# Fitting a minibinder to a lysozyme inhibitor domain

How does a small helical protein grip a surface that is partly oily and partly polar? That is the problem posed by our target, a C-type lysozyme inhibitor domain-containing protein from Oxalobacter. Its strands and loops mix isoleucines and alanines with tyrosines and threonines, so a partner has to cover carbon without stranding hydroxyl groups.

Here is the target: MKRLFLLLVLPLAACSTPDSNDISQNLLPLPPNAVSYQCDSGNRIIATYPTTETAEIRYQQETIPMQIAISASGARYVGDGLVWWTKGQDGTLFKAVNGNETGDLIERCTEVLK

And here is the starting binder, 63 residues long: SFSEDEIAKALADFIDEFGRRMELFYQNELEKNGGKVDPEEIRKAYYRGLDTFLRFFLKALAS

Folding the sequences together gives this model.
């Protein structure tokens, strides 16, 4: 049995440990009060609300700060050319037009309950 | 103009959304402060948030 050196050198060192230490694979932790949404497209939106007047959404690997805006229903946030509009367990992402008006639909999403 | 039923629905939606934002803010403060909240910070956030949400709600109804 002359396979002992093969077993000692390669399998143990090569693959198990480096992936556990890859900080980028362990995405930055979500705040425990984050609200997760699953969108019809298959995308996800993660929303946090640092103040009652602000939102921060994570969408397609970008973090987008937003401010509360005028609405008669739900909570509408604007920022970075986007509109995030929540009502109950529903969240809808739109393109912003003319600064902060609601434009074309981007995502229809539903809250994922914990 | 809005009917009475439309105003009641809008008010219920406003109460629900503002309440959810206050709950999330309270939970965030608990976590940031190791399971404690400063009552004055909660009170300030409540009145500031209520003022903003209510002003925007009323402005939307008046348009």
């Amino acid at each position: 049995m002359k396979r002992l050196f093969l077993l000692l050198v390669l399998p143990l060192a090569a693959c198990s440990t480096p992936d556990s230490n890859d900080i980028s694979q362990n995405l930055l932790p979500l705040p425990p009060n984050a609200v997760s949404y699953q969108c019809d497209s298959g995308n996800r939106i993660i929303a946090t609300y640092p103040t009652t007047e602000t939102a921060e959404i994570r969408y397609q690997q970008e973090t987008i700060p937003m401010q509360i805006a005028i609405s008669a229903s739900g909570a509408r946030y604007v920022g970075d050319g986007l509109v995030w509009w929540t009502k109950g367990q529903d969240g809808t992402l739109f393109k912003a037009v003319n600064g902060n008006e609601t434009g074309d639909l981007i995502e229809r999403c539903t809250e994922v309950l914990k | 103009s809005f009917s009475e039923d439309e105003i009641a629905k809008a008010l219920a939606d406003f109460i629900d959304e503002f309440g959810r934002r206050m709950e999330l803010f309270y939970q965030n403060e608990l976590e940031k402060n190791g399971g404690k909240v400063d009552p004055e910070e909660i009170r300030k956030a409540y009145y500031r948030g209520l003022d903003t949400f209510l002003r925007f709600f009323l402005k939307a109804l008046a348009s």

Structures and outcomes alike are computed, not measured, and they may be mistaken. Each round is compared with the baseline, the best design so far. We begin with a binder that the model cannot place confidently on the target.

## Round 1: T to R at position 52, F to L at position 56

The model's output for this pair is unaltered binding. The binder's second helix gains a positive charge and loses an aromatic ring, but there is still no reliable pose from which to read contacts. We keep the baseline.

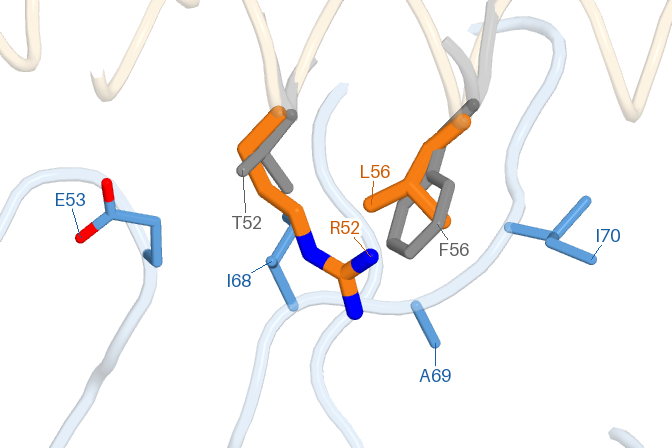
Binder substitutions T to R at position 52 and F to L at position 56 near target E53, I68, A69 and I70, with old side chains gray, new ones orange and target residues blue. Dashes in these pictures mark polar contacts in a single prediction; some don't hold up in repeat predictions, and the text doesn't count them.

## Round 2: F to M at position 25, E to T at position 31

With these substitutions, the predicted interaction is essentially undisturbed. A ring becomes a flexible chain and an acid becomes neutral, both in the first helix. The placement stays uncertain, and neither is kept.

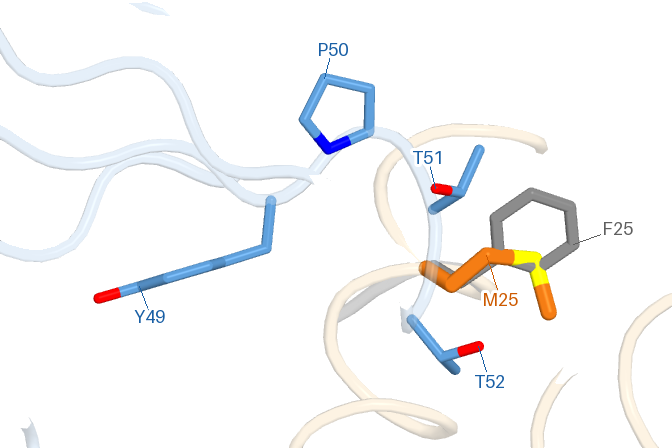
F to M at binder position 25, overlaid near target Y49, P50, T51 and T52.

## Round 3: R to Q at position 21, F to I at position 57

This combination likely disfavors complex formation. The first helix loses a charge and the second a ring, but without a credible pose we cannot say which matters. Both are dropped.

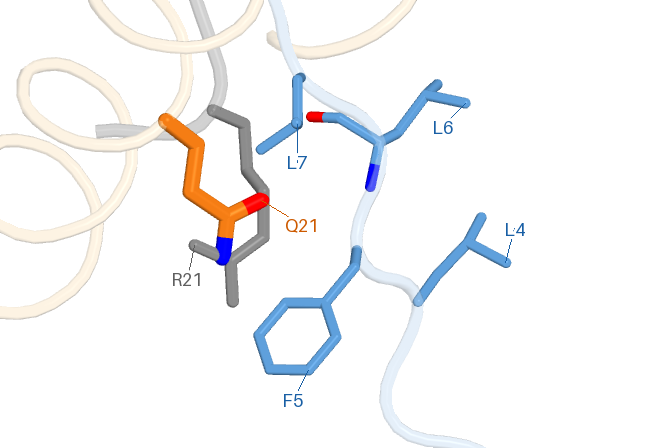
R to Q at binder position 21, overlaid near target L4, F5, L6 and L7.

## Round 4: R to W at position 21, F to V at position 56

This variant is predicted to bind worse. A bulky indole replaces the arginine, while position 56 shrinks. There are again no trustworthy contacts to explain the result, and the baseline stands.

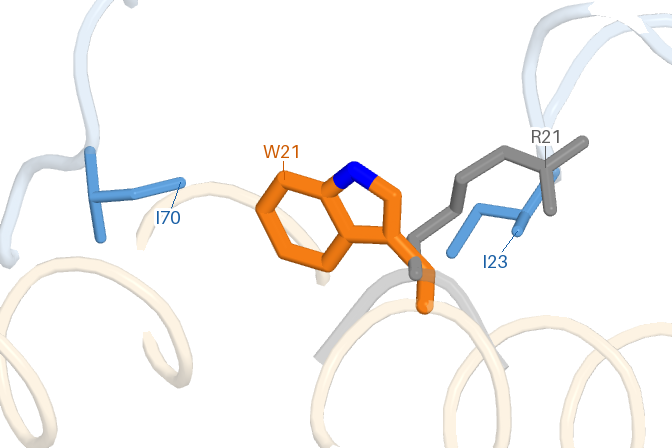
R to W at binder position 21, overlaid near target I23 and I70.

## Round 5: E to V at position 41

Here is the model's call for this substitution: binding is flat. Trading an acid for a small hydrophobe in the second helix leaves the pose unresolved, so we keep E41.

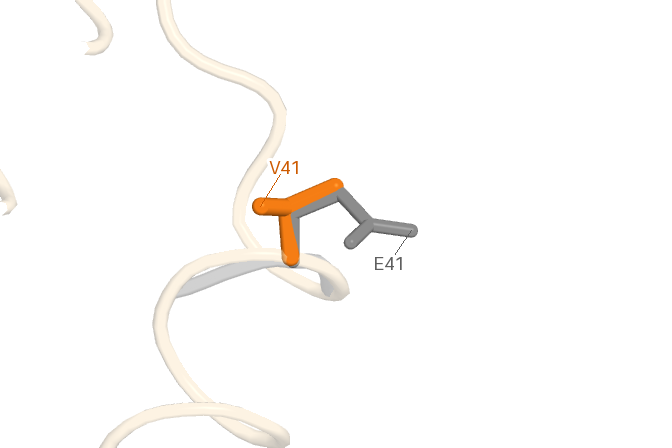
E to V at binder position 41, overlaid, with no target residue close enough to draw.

## Round 6: R to P at position 21, Q to L at position 27

What this pair produces in the model is weaker binding. Proline lacks the backbone NH that a helix needs and may distort the first one, though we have neither a settled pose nor a separate test of the leucine. We discard both.

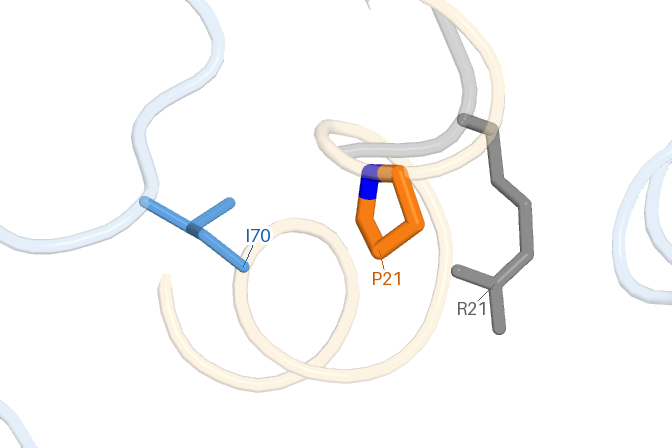
R to P at binder position 21, overlaid near target I70.

## Round 7: Q to Y at position 27, E to Y at position 31

The model reports much the same binding for these substitutions. Two tyrosines add aromatic surface to the first helix without giving the binder a definite place to sit. The baseline is unchanged.

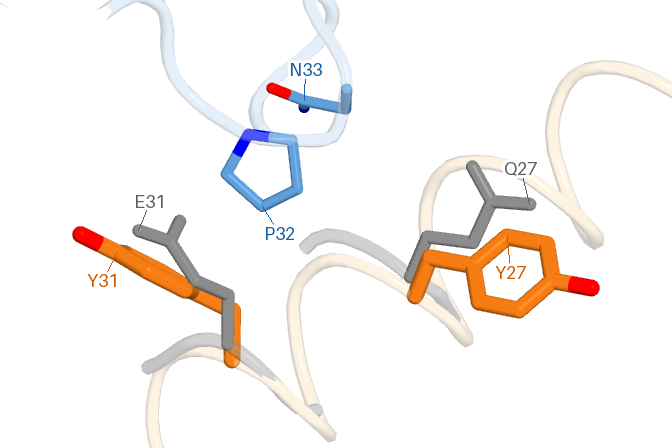
Q to Y at binder position 27 and E to Y at position 31, near target P32 and N33.

## Round 8: K to E at position 9, F to R at position 53

Thanks to this pair, the predicted interaction is greatly reinforced, and a confident pose appears. In the binder's second helix, R53 lies against target I68 and hydrogen bonds to target Y77 and the backbone of target T52. Arginine suits such mixed terrain, with a carbon stem for packing and a tip that donates hydrogen bonds, which phenylalanine lacks.

Binder E9, in the first helix, makes no lasting contact. It is tempting to credit the arginine, but the two arrive together, and both enter the new baseline.

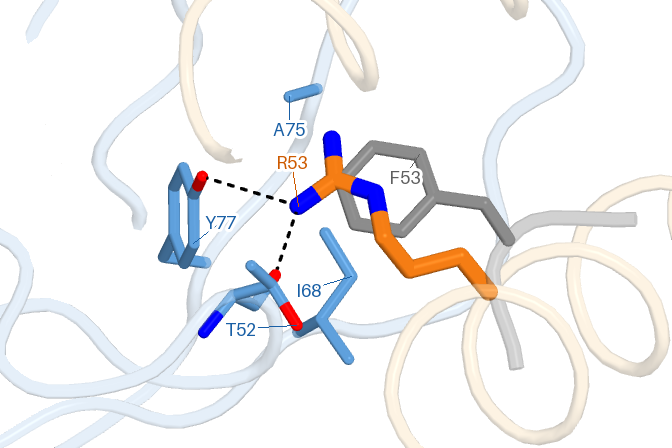
F to R at binder position 53, near target T52, I68, A75 and Y77.

## Round 9: F to N at position 25, A to L at position 60

These substitutions likely disfavor complex formation, and strongly. In the baseline, binder F25 grazes target P50, T51 and T52, while binder A60 nestles against the target loop of I70, S71 and A72. Afterward, the confident pose is gone. Leucine may crowd that loop, or asparagine may remove useful nonpolar surface. We keep neither.

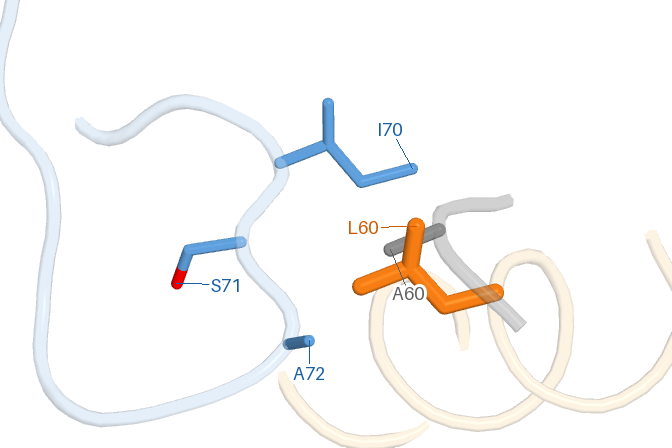
A to L at binder position 60, near target I70, S71 and A72.

## Round 10: L to I at position 24

The isoleucine variant is predicted to bind better. Both isomers pack from the first helix onto target Y49, so the difference is plausibly one of shape: isoleucine branches nearer the backbone and may fit the ring more snugly. Elsewhere, binder R53 gains packing on target T52, and the backbone of binder A45 loses a hydrogen bond to that threonine. I24 joins the baseline.

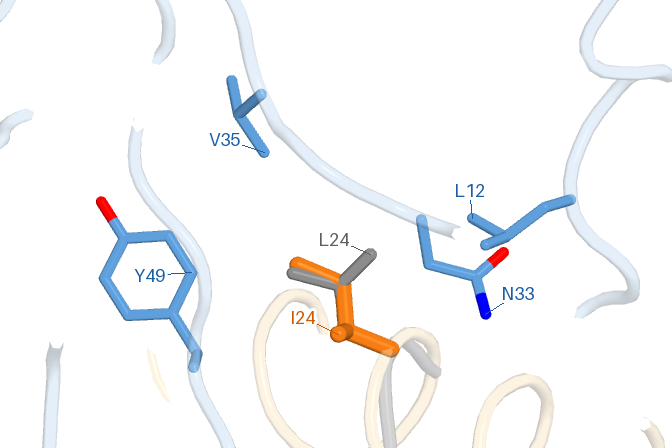
L to I at binder position 24, overlaid near target L12, N33, V35 and Y49.

## Round 11: F to M at position 14, E to K at position 23

The model's call here is that binding is up. Neither original residue, both in the first helix, has a steady target contact. Now M14 just brushes target A72 and G74, and K23 still has no consistent partner.

The pose shifts, though. Binder E17 settles on target T86, F25 packs on target T52, and N28 hydrogen bonds to the backbone of target Y49. Binder R21, M22 and R53 stop packing on target T52. The gain may come from this reseating, which we cannot assign to either substitution. Both are carried forward.

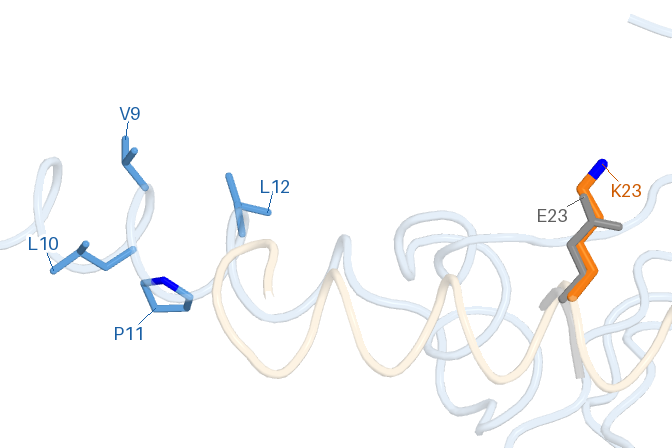
E to K at binder position 23, near target V9, L10, P11 and L12.

## Round 12: A to Q at position 45, A to S at position 60

What these substitutions produce is weaker predicted binding. In the second helix, A45 only skims target T52, whereas Q45 packs on target T51 and T52 and hydrogen bonds to the latter. S60 keeps alanine's contact with target A72 but loses S71.

Although other contacts form, binder F25 slides from target T52 to T51, and N28 loses its bond to the Y49 backbone. A local gain may be costing a better overall fit. The alanines stay.

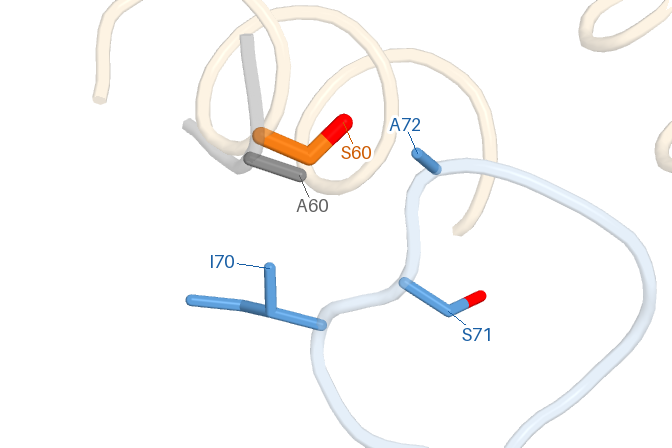
A to S at binder position 60, near target I70, S71 and A72.

## Round 13: I to L at position 24, E to V at position 41

The model returns impaired binding for this pair. Leucine still packs on target Y49, and position 41 has no steady contact either way. Hydrogen bonds return between the binder's A45 backbone and target T52, and between binder R53 and target Y77, but N28 lets go of the Y49 backbone. Since round 10 favors isoleucine on its own, the reversal is the likelier cause. The baseline holds.

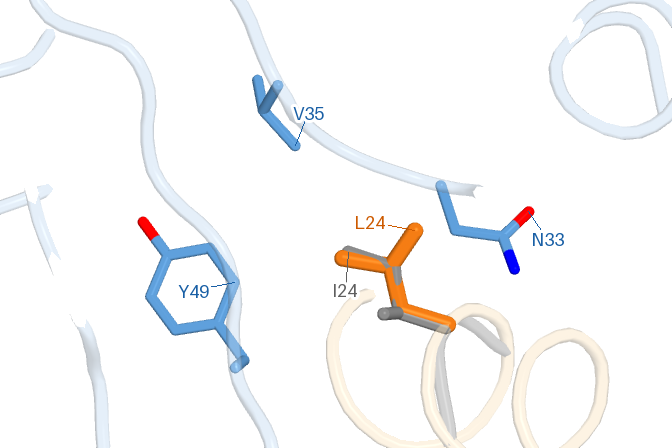
I to L at binder position 24, overlaid near target N33, V35 and Y49.

## Round 14: A to T at position 45

With this substitution, the modelled interaction is undermined. Threonine, like alanine, makes only glancing contact with target T52. Binder M22 replaces F25 against that residue, and R53 bonds to target Y77, but the link from N28 to the Y49 backbone breaks again. As with glutamine, a larger side chain may nudge the binder out of position. We keep A45.

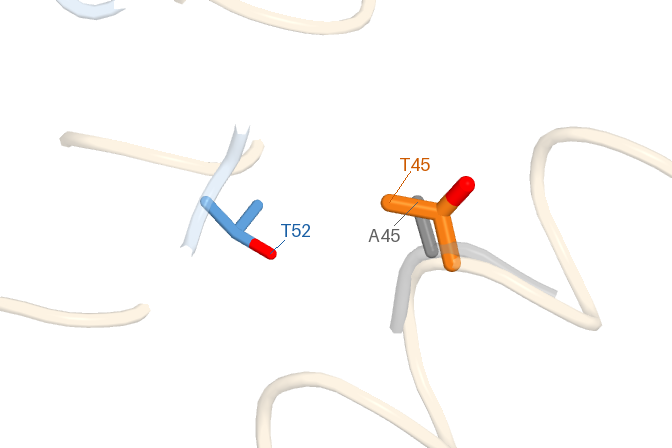
A to T at binder position 45, near target T52.

## Round 15: R to L at position 21

This substitution likely disfavors complex formation by a wide margin. Binder R21 packs on target Y49 and hydrogen bonds to target Y49, Y77 and T86. Leucine packs on target Y49 and T52 but can make none of those bonds, and N28 loses its backbone partner too. New contacts, including a salt bridge from binder R20 to target E111, do not compensate.

We can infer that this cluster of hydroxyls wants arginine's long reach and polar tip, which also fits the setbacks in the rounds carrying glutamine, tryptophan or proline here. R21 stays.

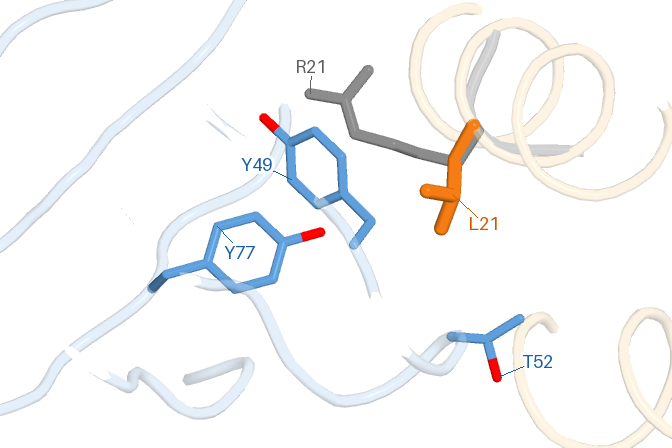
R to L at binder position 21, overlaid near target Y49, T52 and Y77.

## Round 16: I to H at position 24, F to M at position 25

This variant is expected to bind far worse. Where I24 packs on target Y49, H24 also reaches target N33 and T48 and hydrogen bonds to the backbones of N33 and Y49. M25 gives up the ring's packing on target T52 and only grazes P50, while binder R53 regains target Y77.

The new bonds may not repay the cost of burying a polar histidine, or the lost ring may matter more. The contacts do not settle it, and neither substitution is kept.

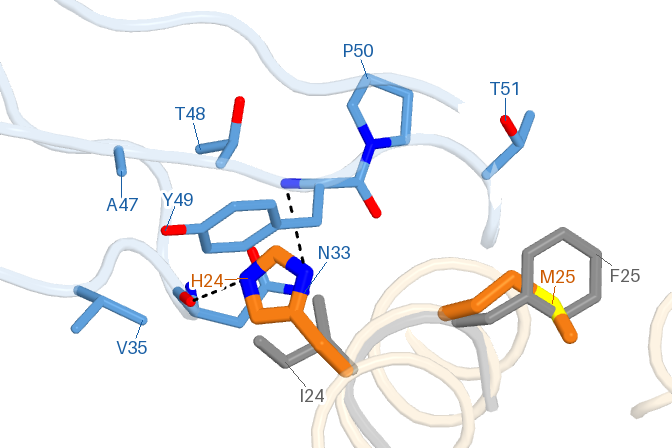
I to H at binder position 24 and F to M at position 25, overlaid near target N33, T48, Y49, P50 and T51.

## What this target wants

The best design is the baseline from round 11: SFSEDEIAEALADMIDEFGRRMKIFYQNELEKNGGKVDPEEIRKAYYRGLDTRLRFFLKALAS

It carries E9, M14, K23, I24 and R53, has a confident modelled interface, and is predicted to bind far better than the start.

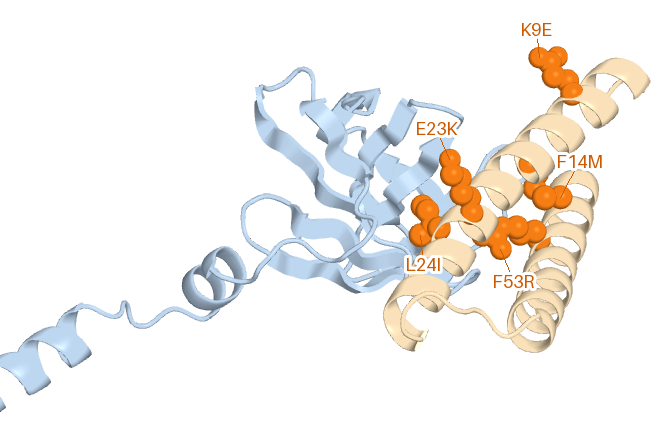
The whole final complex, with the target pale blue, the binder pale orange and side chains that differ from the start as orange spheres.

On the binder's first helix, the predictions favor arginine at 21 for the hydroxyls of target Y49, Y77 and T86, with isoleucine at 24 against Y49. Around this center, binder E17 hydrogen bonds to target T86 and the G88 backbone, N28 bonds to target N33 and the Y49 backbone, and the rings of F18 and F25 cover target T52.

On the second helix, they favor arginine at 53, donating to the backbone of target T52, and alanine at 45 and 60, although 60 is only ever changed in pairs. Binder R48 and T52 give target E53 a salt bridge and a hydrogen bond, while F56, F57, K59 and A60 pack along the target from I68 to A72.

The predictions argue against a purely oily residue at 21, extra bulk at 45 and, less certainly, polar residues at 24 and 25. They also warn against adding a contact at the expense of the overall fit: every round that breaks the bond from binder N28 to the target's Y49 backbone lowers predicted binding, whatever it gains elsewhere.